# Side-chain swaps in a nanobody against a fungal IF5A domain protein

The target is the translation elongation factor IF5A C-terminal domain-containing protein from Rachicladosporium.

Target sequence, possibly a single domain: MADEAQPVDRKRELQLSTLKDDGTLVLLNPDGSTYDDLKLPDNDTGKRIKKLYDLGHIFNVVVQTDDNGKDEVVDVVGTS

Starting nanobody, numbered sequentially rather than by an antibody scheme: QVQLVESGGGLVQAGDSLRLSCAASGRTYSNYADGWFRQALGKEREFVAVINSGDGSTYYTDSVKGRFTISRDNAKNTVYLQMNSLKPEDTAVYYCARSNFYLPVPSTEEILYQYWGQGTQVTVSS

Folding the sequences together gives this model.
């Protein structure tokens, strides 16, 4: 069971390079490599990602890792 | 998490002015936008105004241009909507909203805003 008090620093912000037609998010790691294991979520965050991408914005996707090592998309934020 | 709390709503006469406030708390990103939406009884919620962080660029829906001014006090983490020359058609629940990124013009779609206040009622009688 995941502890609700887990630190928010288990979240990481990865820039979205490409949203593929099949819904795959191609994210950029800090070392320049790609991370493409995640799909556009079927929720408001996913709709927001799609809208920002279609408008041509550059933004980061917030990825949170759970206790089992599973990643999920939880937010979008602007680049600094 | 960002929490937004609106205040300043009330009952006024046509032609009056009213200033709404929206106090934000929680995490603040380098790029963000604060907006106001409103929902009249029986209608869909509509965009009113937005102000972006950084350059302070603003946009307004056509029906409020020249009458409403959005502004921000960064020290208080508070956004304002100054509403002048109020009309009965301005009657609505006013919601503030925040997006954790810079929003291009016009940012009329609600999906672009990640955090929402509970709303404050503005009633303008004739």
């Amino acid at each position: 069971m995941a502890d609700e008090a887990q630190p928010v620093d288990r979240k990481r912000e990865l820039q979205l390079s490409t949203l593929k037609d099949d819904g795959t998010l191609v994210l950029l790691n800090p070392d320049g490599s790609t991370y493409d294991d995640l799909k556009l979520p079927d929720n408001d965050t996913g709709k927001r990602i799609k809208k920002l991408y279609d408008l041509g914005h550059i933004f980061n996707v917030v990825v949170q890792t759970d206790d089992n090592g599973k990643d999920e998309v939880v937010d979008v934020v602007g680049t600094s | 998490q960002v929490q937004l709390v609106e205040s300043g709503g009330g009952l006024v006469q046509a032609g009056d002015s009213l200033r709404l406030s929206c106090a934000a708390s929680g995490r603040t990103y380098s790029n963000y936008a604060d907006g106001w939406f409103r929902q009249a009884l029986g209608k869909e919620r509509e965009f009113v105004a937005v102000i972006n962080s950084g350059d302070g660029s603003t946009y307004y829906t056509d029906s409020v241009k020249g009458r409403f001014t959005i502004s921000r006090d960064n020290a208080k983490n508070t956004v304002y909507l100054q509403m002048n020359s109020l009309k009965p058609e301005d009657t609505a629940v006013y919601y503030c909203a925040r997006s954790n990124f810079y929003l291009p013009v016009p940012s009329t779609e609600e999906i672009l805003y990640q955090y929402w206040g509970q709303g404050t009622q503005v009633t303008v009688s004739s």

All structures and binding effects described here were computed, not measured.

## Tyr29Arg and Phe101Tyr

Swapping Tyr29Arg in CDR1 and Phe101Tyr in CDR3 gave a better predicted binder, which became the best design so far. Arg29 preserved the tyrosine's packing against target Val77 and added a salt bridge to target Glu13. Tyr101 covered target Arg48, Leu52 and Val76, as phenylalanine had, and also reached Val77. Either gain could explain the improvement.

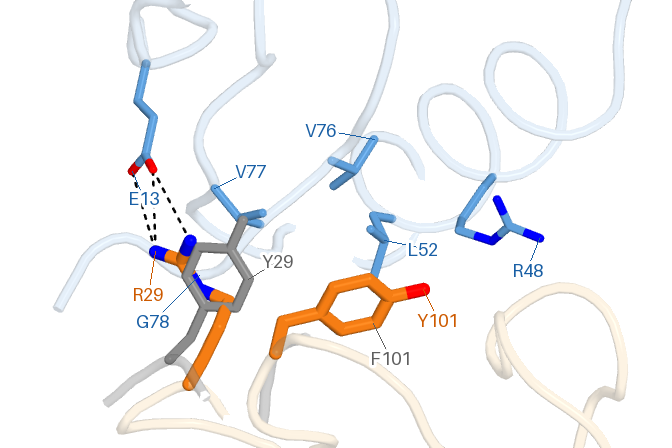
Phe101Tyr and Tyr29Arg near target Glu13, Arg48, Leu52 and Val76 to Gly78, with old side chains gray, new ones orange and target residues blue. Dashes in these pictures mark polar contacts in a single prediction; a bond that most other predictions lack is treated as absent in the text.

## Asn31Tyr

With Asn31Tyr in CDR1, computed binding went down, and the swap was dropped. Asparagine had only grazed target Ser80, whereas tyrosine packed against it. The contacts do not explain the loss, but added contact evidently did not guarantee a gain.

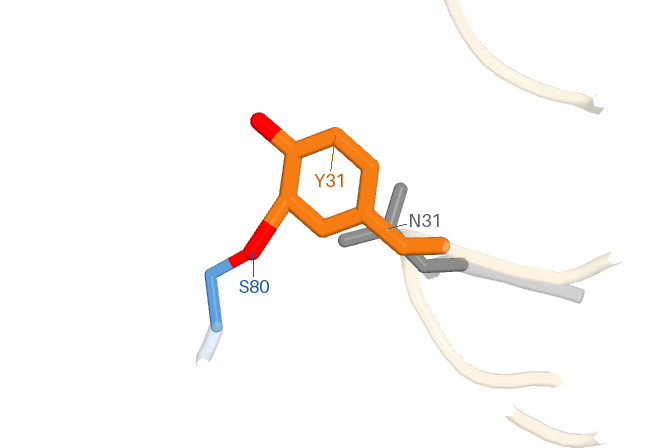
Asn31Tyr beside target Ser80.

## Asn100Tyr, Ile111Glu and Gln114Phe

The CDR3 swaps Asn100Tyr, Ile111Glu and Gln114Phe were together predicted to be very damaging and were discarded. No reliable complex emerged. Ile111 had lain against the target helix at Asp44, Lys47, Arg48 and Lys51, where glutamate may have been a poor substitute for a hydrocarbon surface. Phenylalanine could not reproduce Gln114's side-chain hydrogen bonding to target Asp75 and the Val76 backbone. Asn100 had bonded to target Gly78 through its backbone, which tyrosine could in principle also do.

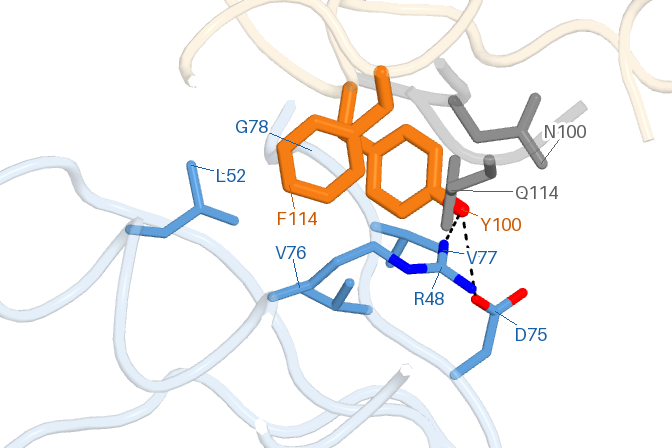
Asn100Tyr and Gln114Phe near target Arg48, Leu52 and Asp75 to Gly78.

## Val105Lys, Pro106Gly and Glu109Asp

The mutant carrying Val105Lys, Pro106Gly and Glu109Asp in CDR3 was superior by the score and became the best design so far. Asp109, though shorter than glutamate, maintained the packing and salt bridge with target Lys51. Positions 105 and 106 had no steady target contact before or after. Glycine may have let the loop relax, but the contacts reveal no cause.

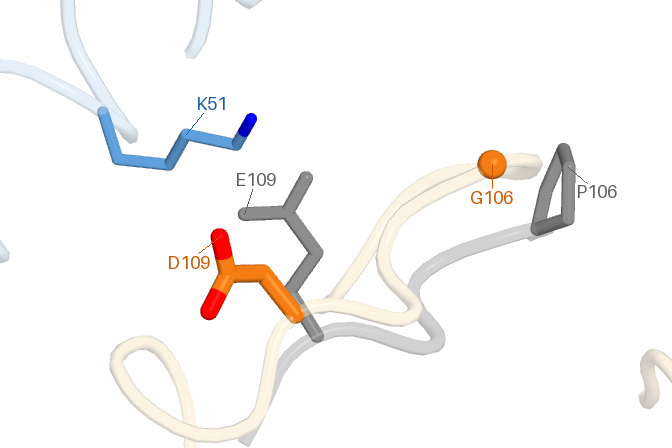
Glu109Asp and Pro106Gly, shown with target Lys51.

## Arg29Tyr, Ser30Tyr, Leu112Pro and Gln114Tyr

Combining Arg29Tyr and Ser30Tyr in CDR1 with Leu112Pro and Gln114Tyr in CDR3 produced a far poorer predicted binder, which was set aside. It could not be placed confidently on the target. The swaps removed the charge that paired with target Glu13, the serine that hydrogen-bonded to Ser80, the leucine resting on Lys51 and Leu52, and the amide that bonded to Asp75. Proline also restricts the backbone, so several causes were plausible.

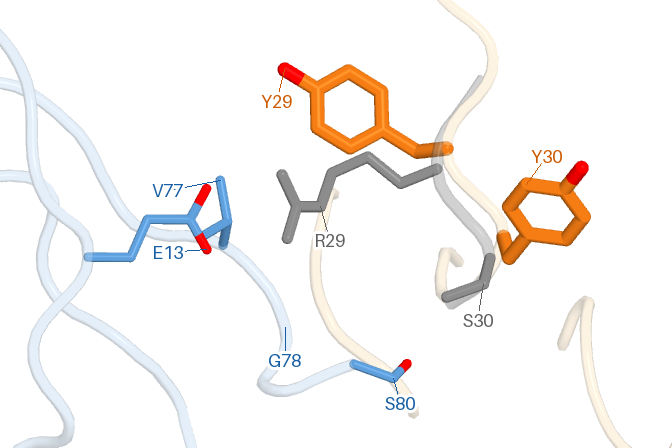
Arg29Tyr and Ser30Tyr laid onto the earlier design's pose, near target Glu13, Val77, Gly78 and Ser80.

## Leu112Val and Gln114Ile

Computed binding fell sharply with Leu112Val and Gln114Ile, and neither CDR3 swap was kept. Val112 still packed on target Lys51 and Leu52, and Ile114 still touched target Arg48. However, the hydrogen bonds from position 114 to target Asp75 and the Val76 backbone disappeared. Leaving these polar groups without their partner was the likelier cause, although the shorter valine may have contributed.

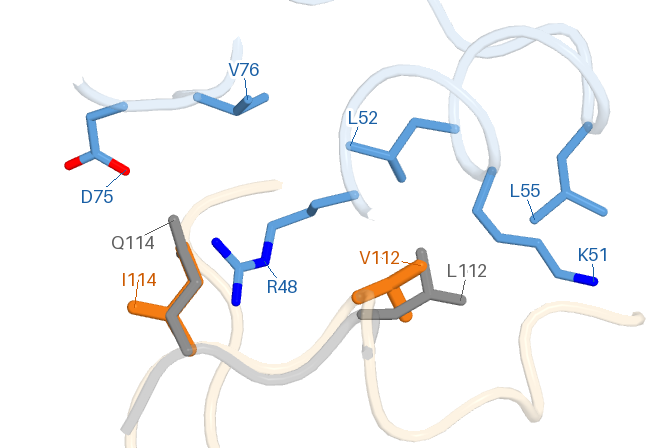
Leu112Val and Gln114Ile among target Arg48, Lys51, Leu52, Leu55, Asp75 and Val76.

## Arg27Gly, Ile111Leu and Leu112Ser

Arg27Gly in CDR1, with Ile111Leu and Leu112Ser in CDR3, was expected to hurt greatly, and the mutant was rejected. Its binding mode was uncertain. Arg27 no longer had a steady target contact, which directs suspicion toward the pair on the target helix. Leucine changed the branching at 111, while serine removed most of the nonpolar surface that had met target Lys51 and Leu52.

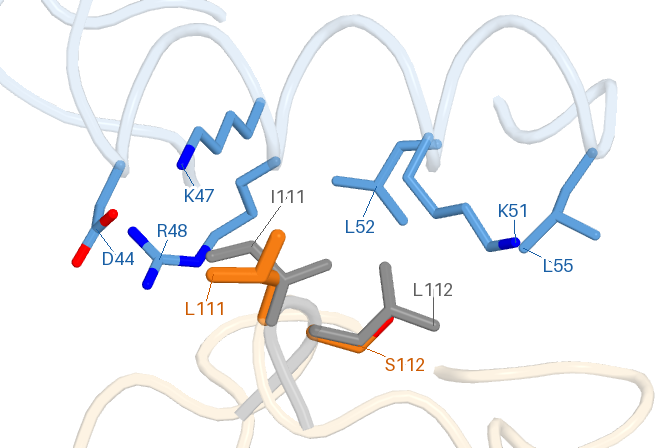
Ile111Leu and Leu112Ser superimposed on the earlier design's pose, with target Asp44, Lys47, Arg48, Lys51, Leu52 and Leu55.

## Arg27Trp, Arg29Leu, Leu112Trp and Gln114Asn

The mutant with Arg27Trp and Arg29Leu in CDR1 and Leu112Trp and Gln114Asn in CDR3 was far inferior by the score and went no further. It yielded no dependable pose. Leu29 could not form a salt bridge with target Glu13, and Trp112 may have crowded the target helix. Asn114 retained an amide but was perhaps too short to reach target Asp75 and Val76.

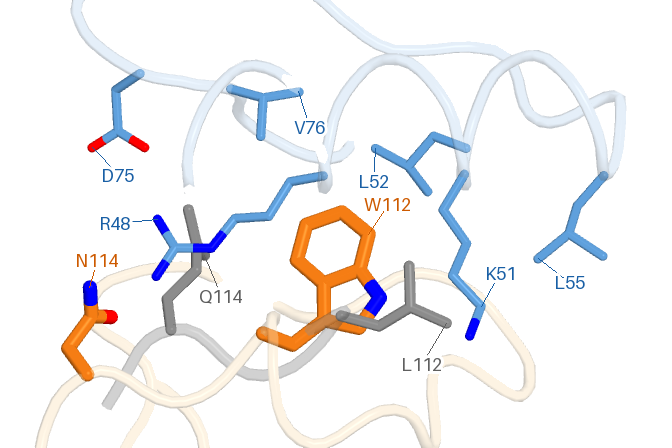
Leu112Trp and Gln114Asn near target Arg48, Lys51, Leu52, Leu55, Asp75 and Val76.

## Arg29Tyr, Tyr101Arg, Tyr102Asn and Ser107Ala

Arg29Tyr in CDR1, joined by Tyr101Arg, Tyr102Asn and Ser107Ala in CDR3, made a much poorer predicted binder and was abandoned. No convincing complex was modelled. Tyr102 had contacted target His57, while Ser107 had merely brushed target Leu55. The starting design had accommodated Tyr29, so a stronger suspect was Arg101, which put a charge in place of the ring on target Leu52, Val76 and Val77.

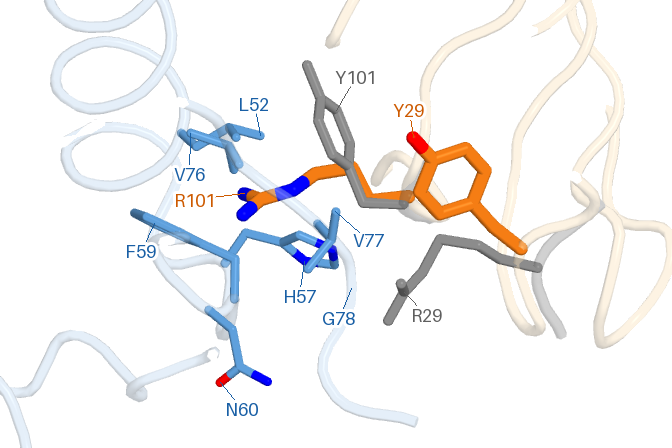
Tyr101Arg and Arg29Tyr laid onto the earlier design's pose, with target Leu52, His57, Phe59, Asn60 and Val76 to Gly78.

## Tyr101Thr

The single CDR3 swap Tyr101Thr was predicted to be severely damaging, so tyrosine stayed. This change alone left the nanobody without a trustworthy pose. Threonine has a hydroxyl too, but was probably too small to span target Arg48, Leu52, Val76 and Val77. The broad ring appeared to serve as an anchor between the target's helix and strand.

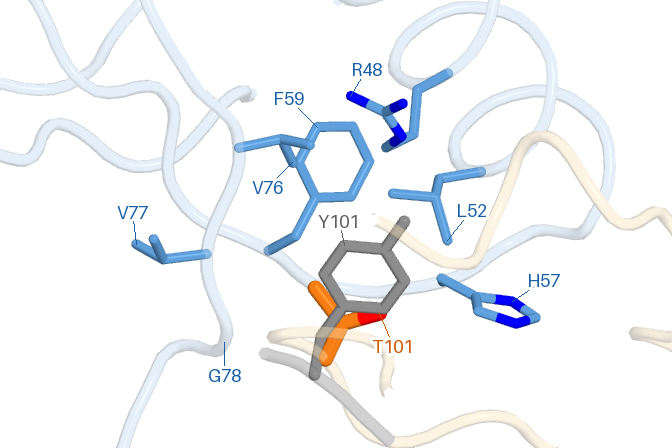
Tyr101Thr amid target Arg48, Leu52, His57, Phe59 and Val76 to Gly78.

## Pro104Leu

Computed binding went up with Pro104Leu in CDR3, making this mutant the best design so far. Leucine packed on target His57, as proline had, and added a backbone hydrogen bond to it. Binder Ser107 also gained a hydrogen bond to His57. Replacing proline frees a backbone NH and loosens the chain, which may have let the loop settle against the histidine.

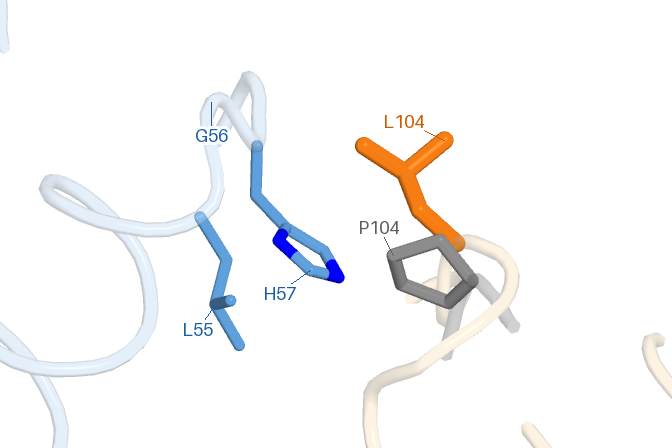
Pro104Leu beside target Leu55, Gly56 and His57.

## Ser99Ala, Asn100Ser and Gln114His

Ser99Ala, Asn100Ser and Gln114His, all in CDR3, were jointly predicted to be advantageous and were carried forward. Position 99 made no steady target contact in either form. Ser100 kept the backbone hydrogen bond with target Gly78 and gained packing on Val77. His114 reproduced glutamine's packing on target Arg48 and its hydrogen bonds to Asp75 and the Val76 backbone. Its ring nitrogens apparently substituted for the amide, though no one swap could be credited.

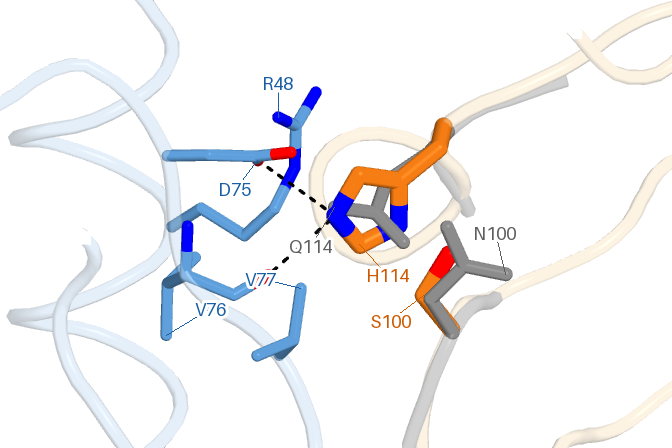
Gln114His and Asn100Ser near target Arg48 and Asp75 to Val77.

## Tyr101Phe and His114Gln

Restoring two starting CDR3 residues through Tyr101Phe and His114Gln lowered computed binding greatly, and the best design so far was retained. Gln114 made the same contacts as histidine, but Phe101 lost touch with target Val76. Elsewhere, binder Ser100 left target Val77, and binder Ser107 lost its hydrogen bond to His57. Both restored residues had been accommodated earlier, so their value probably depended on the surrounding loop.

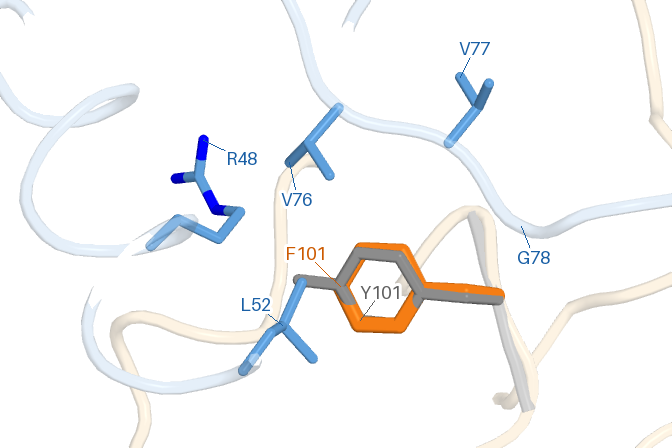
Tyr101Phe with target Arg48, Leu52 and Val76 to Gly78.

## Leu112Met and Tyr113Ile

The CDR3 pair Leu112Met and Tyr113Ile was far inferior by the score and was not adopted. The mutant found no well-defined position on the target. Flexible methionine may have fitted target Lys51 and Leu52 less snugly than leucine. Tyr113 had only skimmed target Arg48, but its ring could have supported the loop's shape.

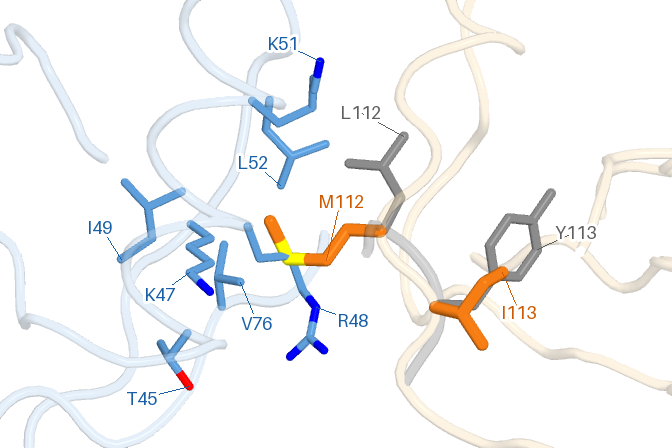
Leu112Met and Tyr113Ile placed on the earlier design's pose, with target Thr45, Lys47 to Ile49, Lys51, Leu52 and Val76.

## Ser100Asn, Tyr102Leu, Ser107Gly and Thr108Glu

Together, Ser100Asn, Tyr102Leu, Ser107Gly and Thr108Glu in CDR3 were expected to help, and this mutant became the best design so far. Asn100 kept serine's contacts, position 102 still only grazed target His57, and position 108 remained without a steady partner. Gly107 gave up the hydrogen bond to His57.

The gains lay elsewhere. Binder Lys105 packed on target Leu55 and hydrogen-bonded to its backbone, and binder Asn31 bonded to target Ser80. Meanwhile, binder Leu104 left His57 and Tyr101 left Arg48. The benefit may have come from a reseating of the loop.

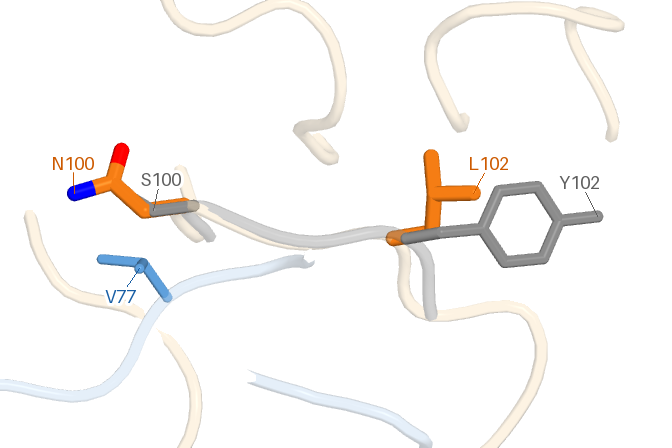
Ser100Asn and Tyr102Leu, shown with target Val77.

## Ser30Thr and Tyr101Lys

Ser30Thr in CDR1 with Tyr101Lys in CDR3 gave a far poorer predicted binder, and both were discarded. The complex could not be modelled with confidence. Ser30 had been only lightly in touch with target Ser80, and threonine was a modest change. More probably, a slender, charged lysine could not replace the ring on target Leu52, Val76 and Val77.

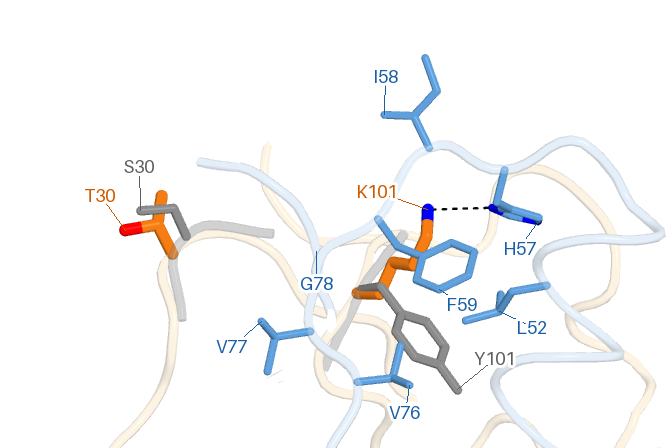
Tyr101Lys and Ser30Thr, with target Leu52, His57 to Phe59 and Val76 to Gly78.

## What the predictions favor

The best design overall was the mutant that introduced Ser100Asn, Tyr102Leu, Ser107Gly and Thr108Glu. It was a far better predicted binder than the starting nanobody, with a confidently modelled interface.

Final sequence: QVQLVESGGGLVQAGDSLRLSCAASGRTRSNYADGWFRQALGKEREFVAVINSGDGSTYYTDSVKGRFTISRDNAKNTVYLQMNSLKPEDTAVYYCARANYLLLKGGEDEILYHYWGQGTQVTVSS

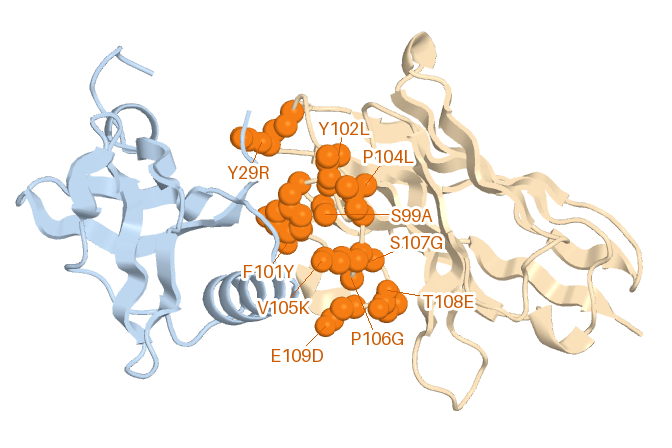
The whole final complex, with the target pale blue, the binder pale orange and side chains that differ from the start as orange spheres.

The predictions favor an aromatic ring at binder position 101, preferably tyrosine, over target Leu52, Val76 and Val77. They also favor Ile111 and Leu112 against the target helix from Asp44 to Leu52, although these two were never changed alone. Position 114 appears to need a polar side chain able to reach target Asp75 and the Val76 backbone, with histidine preferred in the later loop.

Around this core, the favored design pairs binder Arg29 with target Glu13, an acidic residue at 109 with target Lys51, and binder Lys105 with target Leu55 and His57. Position 100 bonds to target Gly78 through its backbone and accepts asparagine or serine. CDR3 positions 104 to 108 offered room for change, including the removal of both prolines.

The predictions argue against small or positively charged residues at 101, nonpolar residues at 114, tyrosine at 31, and reshaping the side chains at 111 and 112.